Target, a DUF2293 domain-containing protein from Thiocapsa bogorovii: MNKEANKIKSDLKVFITTRESSCGECGEDLGRKAWITLEKDRGALCLSCADLDHLVFLPSGDAALTRRARKYSMLSAVVLKWSRARKRYERQGLLVEDQALEQAERECLADSEVRARRKNER

Starting binder, a nanobody (VHH): QVQLQESGGGLVQPGGSLRLSCAASGFTVSTWVMGWFRQAPGKEREFVAASQEILGVTNYADSVKGRFTISTDNAKNTVYLQMNSLNSGDTAVYYCAALDVQDIDNIQSDDNYYWGQGTQVTVSS

In silico complex, binder last:
């Protein structure tokens, strides 16, 4: 596997903030519960300025779907939210390209059908 | 090239105060999670305080809440721990810790933190 492709996919994070701020590029007000990225020189960025606003959100819950969607998406980000009860950031889901999610969904459906047929043939 | 250098530790009487400093280089403290941990001899290292300035997250261990305050000076790229009302249970080596927010994919791993060398705080009883 090409390390450059893995490197790109594994490191982007999007945060759901509990604090108001402003986008460091366009100046947009980023209220509580805004989805932002953090960048060294610009601080908080809205998803538009981070070039992530075209991605679709896949909530956590289905590990196979999530792994496939991330695999097929050239651009993806992990969405994190602070949990006061657990005192940690918790993964909420993934931002992925729409076509990658569609492909992942088709493959998960195909696997379900194959597993169902194998169960029936036992 | 991430480096953290703590200072400000020392000997203090019960009820006294100290301010620890952590000078950071190789990254900007305002876009990272900055924290303090401590370790007494023969014990596991324990969390004390952490904050992320932009995200507005600040968290303290129950044992220090109300007595300790974490803060930053972005112009100096420095993080502080103000420790008030010290007692003998606070005696430990205190470590500054830093985590790039881009490495928070699975927050259960301490291996992603960068650590300073530590500074000794001793509360005489």
């Amino acid at each position: 596997m090409n390390k450059e492709a893995n490197k790109i996919k594994s490191d982007l994070k999007v945060f759901i903030t509990t604090r108001e701020s402003s986008c460091g590029e366009c100046g947009e007000d980023l209220g509580r519960k805004a989805w932002i990225t953090l960048e060294k020189d610009r601080g908080a960025l809205c998803l538009s300025c981070a070039d992530l606003d075209h991605l679709v959100f896949l909530p956590s819950g289905d590990a196979a779907l999530t792994r496939r969607a991330r695999k097929y998406s050239m651009l993806s980000a992990v969405v994190l939210k602070w949990s006061r009860a657990r005192k940690r950031y918790e993964r909420q889901g993934l931002l992925v390209e729409d076509q990658a999610l569609e492909q992942a969904e088709r493959e998960c459906l195909a696997d379900s059908e194959v597993r169902a047929r194998r169960k029936n043939e036992r | 090239q991430v480096q953290l250098q703590e200072s400000g530790g020392g000997l203090v009487q019960p009820g006294g105060s100290l301010r620890l400093s952590c000078a950071a280089s190789g990254f900007t403290v305002s876009t990272w999670v900055m924290g303090w941990f401590r370790q007494a001899p023969g014990k596991e290292r324990e969390f004390v305080a952490a904050s992320q300035e932009i995200l507005g997250v600040t968290n303290y261990a129950d044992s220090v809440k109300g007595r300790f305050t974490i803060s930053t000076d972005n112009a100096k790229n420095t993080v502080y721990l103000q420790m008030n009302s010290l007692n003998s249970g606070d005696t430990a080596v205190y470590y500054c810790a830093a985590l790039d927010v881009q490495d928070i994919d699975n927050i259960q791993s301490d291996d992603n933190y960068y650590w300073g060398q530590g500074t000794q705080v001793t509360v005489s009883s």

The site lay mostly on the target's strands, where hydrophobic F15, I36, L38, W82 and Y89 were flanked by basic K13, R19 and K87. The starting nanobody met it chiefly through CDR2 and CDR3. Residues are numbered sequentially along each chain, not by an antibody scheme, and every edit is to the binder. All structures and binding outcomes here were computed, not measured.

## Candidate 1: I107->V

I107, in CDR3, had no stable contact with the target. I'd call I107->V neutral for predicted binding, and the starting design remained the current lead. Valine found no partner either, so trimming this side chain probably left the interface undisturbed.

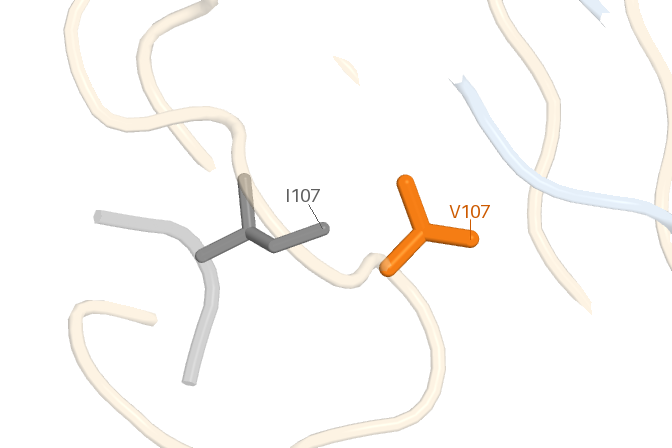
I107->V, with the old binder overlaid on the new pose and no target residue near enough to draw; close-ups show old side chains in gray, new ones in orange and target residues in blue. The close-ups each come from a single predicted structure, whose polar contacts are dashed; the text follows the consensus of the predictions, so the two can differ.

## Candidate 2: L55->E and V101->L

L55, in CDR2, rested against the target's F15, I36, L38 and Y89, while V101, in CDR3, shared F15 and L38. The way I see it, the pair was a large predicted loss for binding, and it was dropped. The model could not place the binder reliably. Burying a carboxylate among hydrophobic residues is costly, making L55->E the likelier cause, though neither edit was tested alone.

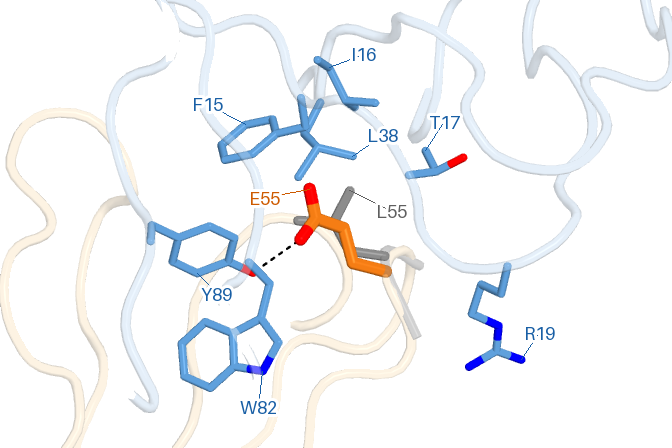
L55->E with target residues including F15, T17, L38, W82 and Y89.

## Candidate 3: Q52->F and I107->Q

Q52, in CDR2, only grazed the target's L38, and I107 had no steady partner. This mutant was predicted to bind far less avidly than the current lead. No dependable pose emerged. Phenylalanine may have crowded CDR2, but its effect could not be separated from that of the glutamine.

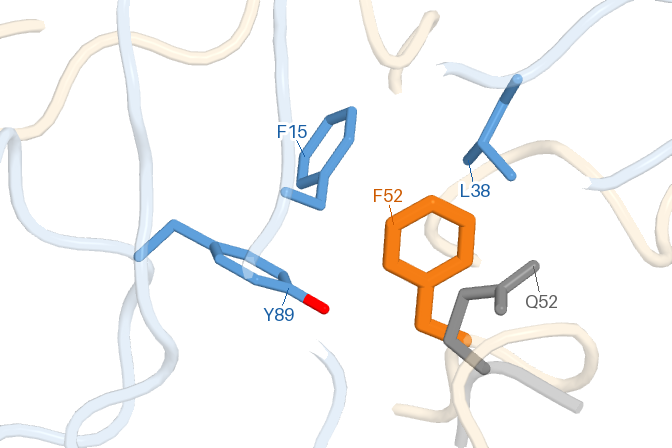
Q52->F with the target's F15, L38 and Y89.

## Candidate 4: V101->F and Q102->Y

V101 lay against the target's F15 and L38. Its CDR3 neighbor Q102 packed on the target's K13 and hydrogen-bonded with it. I'd call this pair a loser for predicted binding. F101 held no steady contact, and Y102 merely brushed K13. The two bulky rings may have kept this stretch of loop from seating.

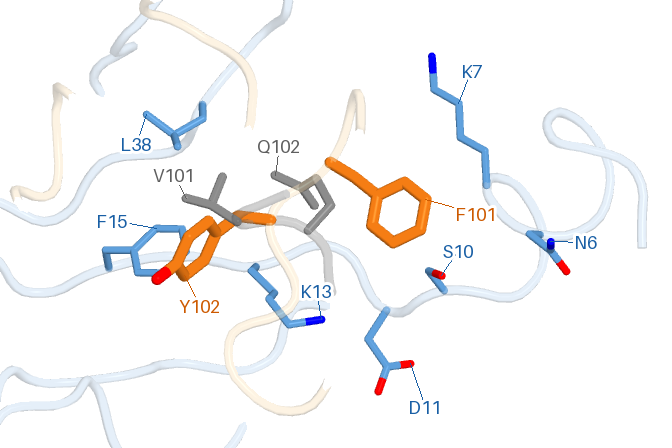
V101->F and Q102->Y with target residues including S10, K13, F15 and L38.

## Candidate 5: V101->Y

This edit changed only V101, the neighbor of the target's F15 and L38. As I see it, V101->Y was a non-event for modelled binding, and the current lead stood. Tyrosine kept L38 but gave up F15. The position evidently had room for a ring, which hints that Q102->Y contributed to the previous loss, although tyrosine and phenylalanine need not behave alike.

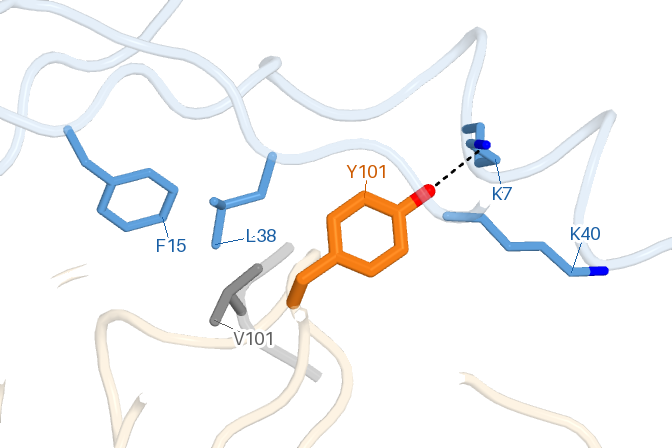
V101->Y with the target's K7, F15, L38 and K40.

## Candidate 6: I54->A

I54, in CDR2, nestled against the target's L38 and G43. The I54->A mutant was expected to bind far less avidly than the current lead. The model no longer settled on a pose. Glycine leaves open surface that a branched side chain can cover, and alanine was probably too short to do so.

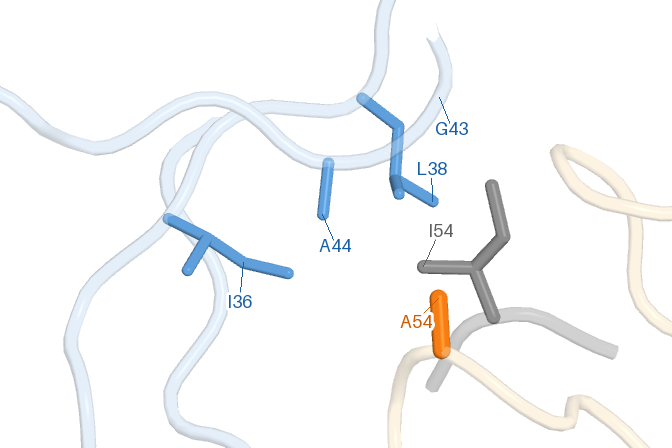
I54->A with the target's I36, L38, G43 and A44.

## Candidate 7: I104->P

I104, in CDR3, leaned on the target's F15 and Y89. I'd call I104->P a loser for computed binding. Proline left both rings and only skimmed the target's S10 and K13. It has less reach than isoleucine and restricts the backbone, and either could explain the result.

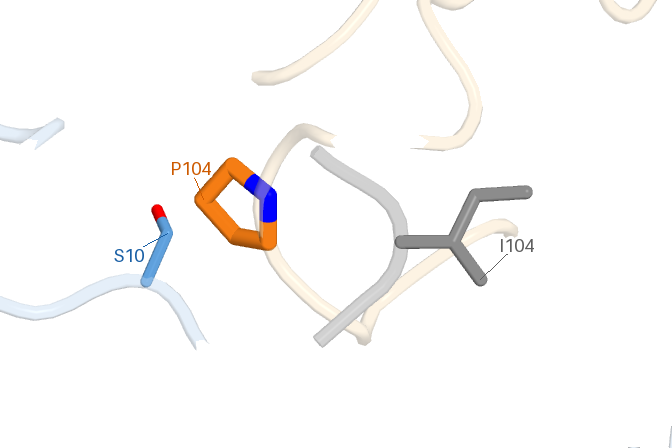
I104->P near the target's S10, with the old binder overlaid on the new pose.

## Candidate 8: T31->I and N59->D

T31, in CDR1, lightly touched the target's L38, E39, K40 and G43. N59, in CDR2, packed against the target's W82 and K87. The way I see it, this pair was a large gain for predicted binding, and it became the current lead.

I31 settled against the target's K40. D59 hydrogen-bonded to W82 and formed salt bridges with R84 and K87. The pose shifted, bringing the binder's V33, F47 and A50 onto the target's Y89, K87 and W82 respectively, while V101 left L38. An acid between basic side chains offered a persuasive explanation, but this candidate could not divide the credit between its edits.

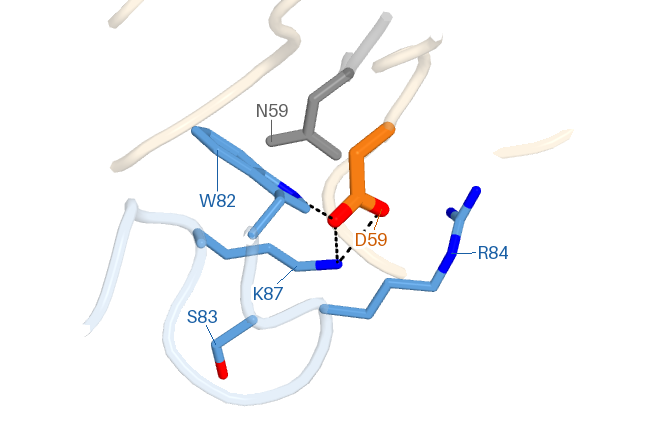
N59->D with the target's W82, S83, R84 and K87.

## Candidate 9: D105->I

In the current lead, D105 of CDR3 made only glancing contact with the target's K13. The D105->I mutant was predicted to bind far less avidly, and was discarded. Isoleucine barely reached the target's Y89, and the pose moved. The binder's V101 and I107 found the target's L38 and W82, but V33, F47 and A50 lost their new packing. The aspartate's faint contact did not explain so large an effect; its charge or its influence on loop shape may have mattered.

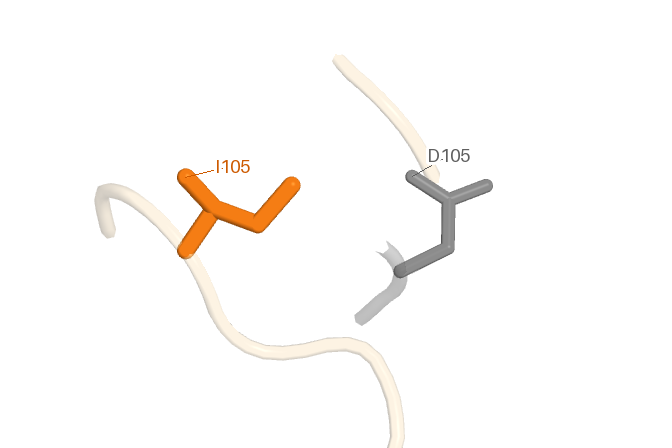
D105->I, with the old binder overlaid on the new pose and no target residue near enough to draw.

## Candidate 10: V57->D

V57, in CDR2, sat against the target's W82 and Y89. I'd call V57->D a winner for predicted binding, and it joined the current lead. Aspartate kept that packing and added hydrogen bonds to the target's T18 and Y89, probably because it could satisfy hydroxyl groups that valine could not. Nearby backbone bonds rearranged, with the binder's L55 gaining one to the target's R19 as L55 and G56 lost bonds to T18. The binder's D110 also lost a salt bridge to the target's R88.

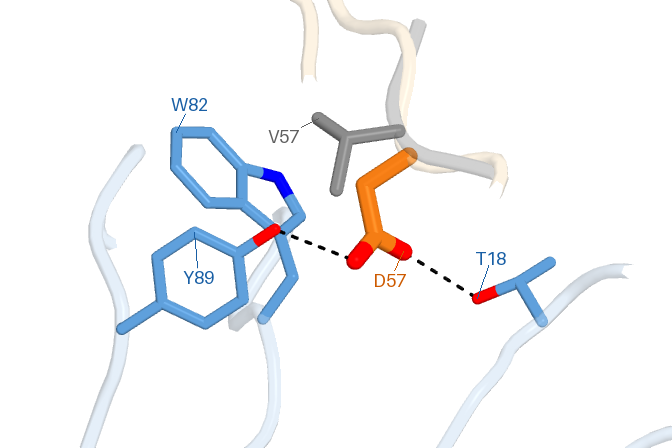
V57->D with the target's T18, W82 and Y89.

## Candidate 11: I107->D

I107 still lacked a steady partner on the target. To my eye, I107->D was a gain for modelled binding, and it was carried forward. Aspartate formed a salt bridge with the target's R91. The binder's I104 also packed on F15, and N106 engaged the target's E90 and the backbone of Y89. A negative charge, which valine had not offered, may have drawn CDR3 toward this basic strand.

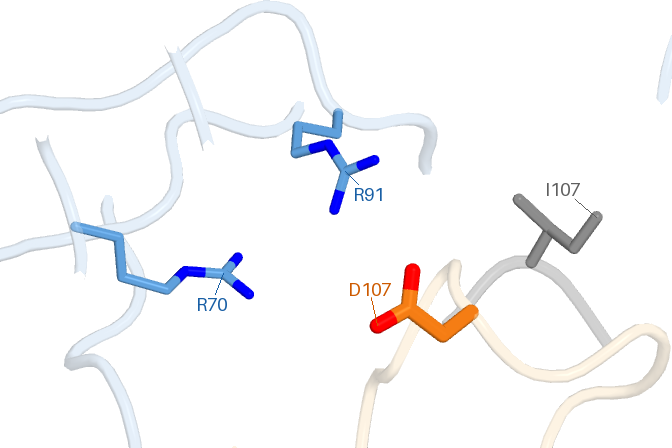
I107->D with the target's R70 and R91, the old binder overlaid on the new pose.

## Candidate 12: A50->W

A50, in CDR2, lay against the target's W82. The A50->W mutant was expected to bind less avidly than the current lead. Tryptophan still touched W82, but the binder's F47 no longer did, and D59 lost its hydrogen bond to W82 and its packing on R84. The large ring probably displaced its neighbors from a spot that alanine already fitted.

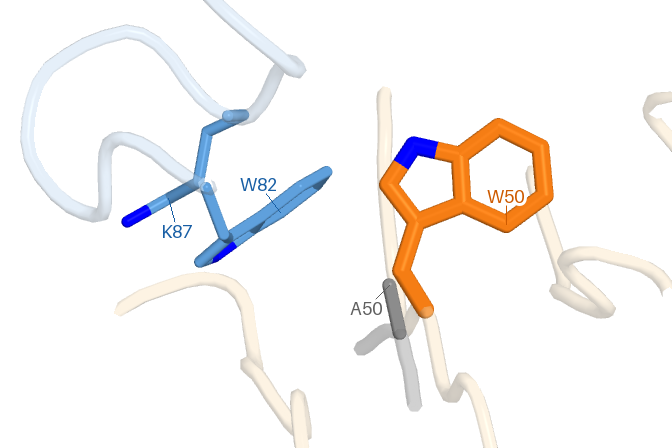
A50->W with the target's W82 and K87.

## Candidate 13: S109->M

S109, in CDR3, hydrogen-bonded through its backbone to the target's R88. I'd call S109->M neutral for predicted binding, and it was not kept. Methionine only brushed R88, and the binder's D107 lost its salt bridge to R91. The contacts did not explain why this cost so little, a caution against crediting that bridge alone for the benefit of D107.

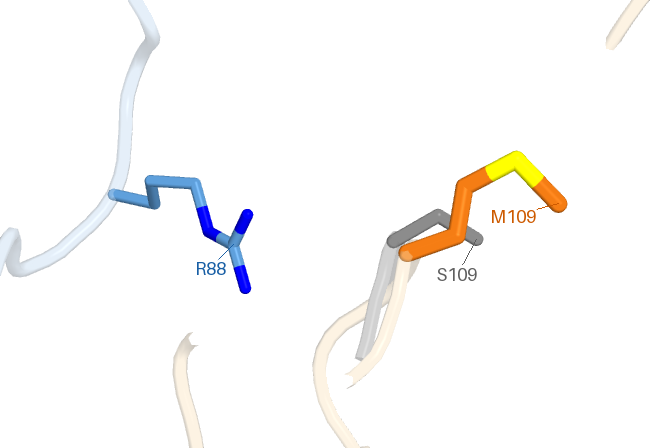
S109->M with the target's R88.

## Candidate 14: D59->L

D59 was hydrogen-bonded to the target's W82 and salt-bridged to R84 and K87. The way I see it, D59->L was a loss for computed binding. Leucine packed on W82 and K87 but made none of those polar bonds. The binder's V33 and F47 also lost their packing, though Q102 gained some on the target's K13. Since leucine is similar in shape to aspartate, this single edit suggested that the carboxylate itself mattered.

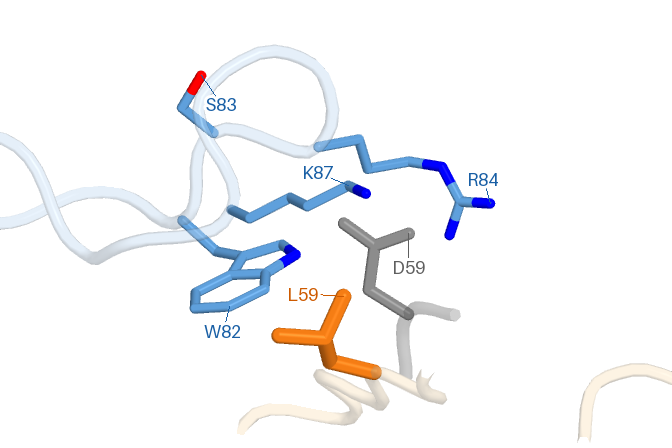
D59->L with the target's W82, S83, R84 and K87.

## Candidate 15: L55->R and D111->N

L55 covered the target's F15, T17, I36, L38 and Y89, with backbone bonds to T18 and R19. D111, in CDR3, formed a salt bridge with the target's R88. This mutant was predicted to bind far less avidly than the current lead.

R55 barely reached the target's R19, while N111 packed on R88 and Y89 and bonded to the Y89 backbone. The pose shifted, giving CDR3 new contacts as the binder's E53, I54 and D57 lost some. A charge at position 55 again seemed ill-suited to the hydrophobic patch, although the lost salt bridge could have contributed.

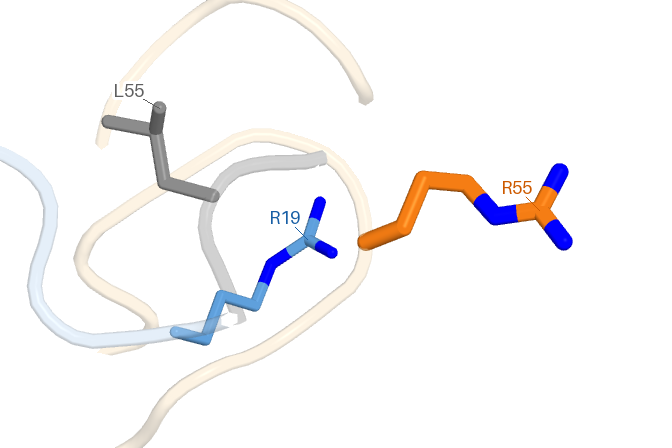
L55->R near the target's R19, with the old binder overlaid on the new pose.

## Candidate 16: D59->N and Q108->E

D59 held the target's W82, R84 and K87, and Q108, in CDR3, made a backbone hydrogen bond to the target's R88. I'd call this pair a heavy loser for predicted binding. N59 kept the packing and bonded to the R84 backbone, but the salt bridges vanished. E108 hardly touched R88, and the binder's F47 and A50 came off W82. Losing the charge at 59 plausibly hurt, and the added acid did not make up for it, though neither edit's share was isolated.

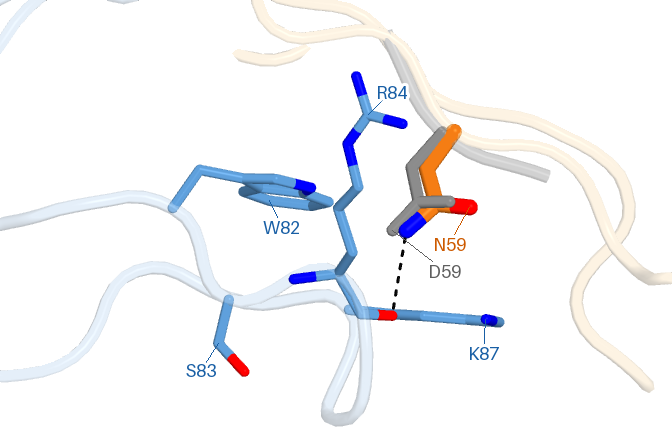
D59->N with the target's W82, S83, R84 and K87.

## Candidate 17: D59->N and N106->D

D59 bridged the target's R84 and K87 beside W82. N106, in CDR3, bonded to the backbone of the target's Y89 and R91 and packed on E90 and R91. As I see it, the pair was a loss for modelled binding.

N59 retained only packing on W82 and K87, and D106 just grazed R88 and R91. The binder's D62 gained a salt bridge to K87, but V33 and F47 lost their packing. Aspartate cannot donate side-chain hydrogen bonds as asparagine does, and may have been repelled by E90, so either edit could have been responsible.

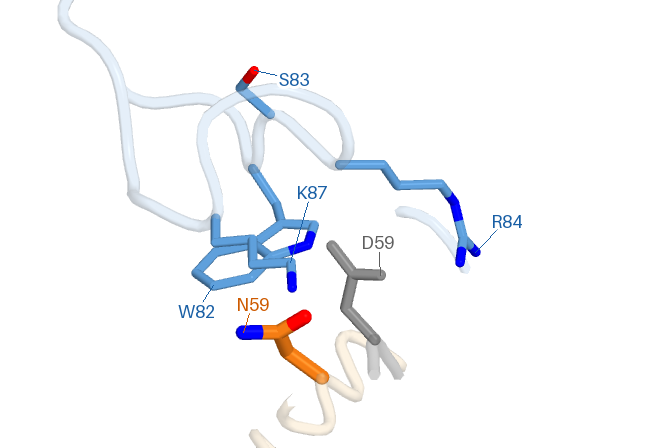
D59->N in this candidate, with the target's W82, S83, R84 and K87.

## Candidate 18: D57->G and D107->I

D57 hydrogen-bonded to the target's T18 and Y89 and packed on W82 and Y89, while D107 paired with the target's R91. This mutant was expected to bind far less avidly than the current lead, and was set aside. G57 made only backbone bonds, to T18 and W82, and I107 scarcely touched R88. The binder's I104, N106 and Q108 lost contacts too. Each aspartate had helped when introduced alone, so both removals probably counted.

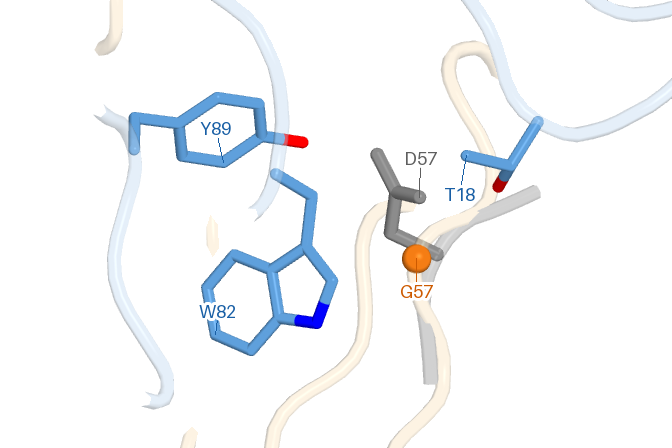
D57->G with the target's T18, W82 and Y89.

## The final design

The best design was candidate 11, carrying T31->I, V57->D, N59->D and I107->D. It had a confidently modelled interface and was predicted to bind far better than the start.

Final sequence: QVQLQESGGGLVQPGGSLRLSCAASGFTVSIWVMGWFRQAPGKEREFVAASQEILGDTDYADSVKGRFTISTDNAKNTVYLQMNSLNSGDTAVYYCAALDVQDIDNDQSDDNYYWGQGTQVTVSS

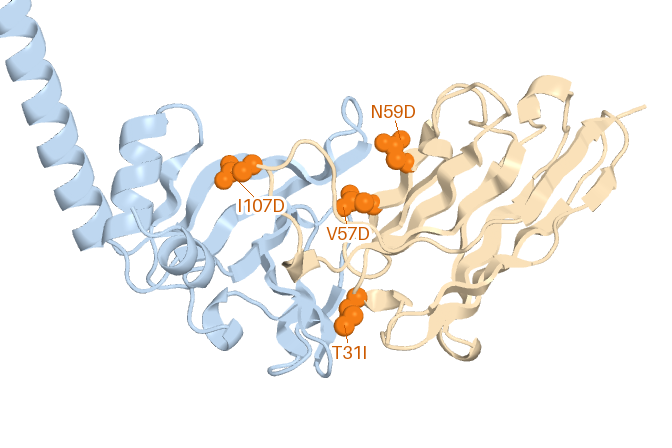
The whole final complex, with the target in pale blue, the binder in pale orange and side chains that differ from the start as orange spheres.

The predictions favored a hydrophobic core in which the binder's I54, L55 and I104 covered the target's F15, I36, L38, G43 and Y89. They also favored a small residue at binder position 50 against the target's W82. Position 101 accepted valine or tyrosine, and I31 rested on the target's K40, though its own contribution was never isolated.

Around that core, the predictions favored well-placed aspartates on the binder: D59 for the target's W82, R84 and K87, D57 for T18 and Y89, and D107 near R91. They supported keeping D105 and, less certainly, the polar contacts of Q102, N106 and D111.

The edits to avoid, by these predictions, were shrinking I54, proline at 104, tryptophan at 50, and replacing the acid at 59 or 105 with a hydrophobic residue. Either charge at 55 also looked unfavorable, though it appeared only in paired edits. Negative charge was no general remedy, since candidates with new acids at 55, 106 or 108 all fared worse. The predictions favored acids with a basic or hydrogen-bonding partner in reach, around an intact hydrophobic core.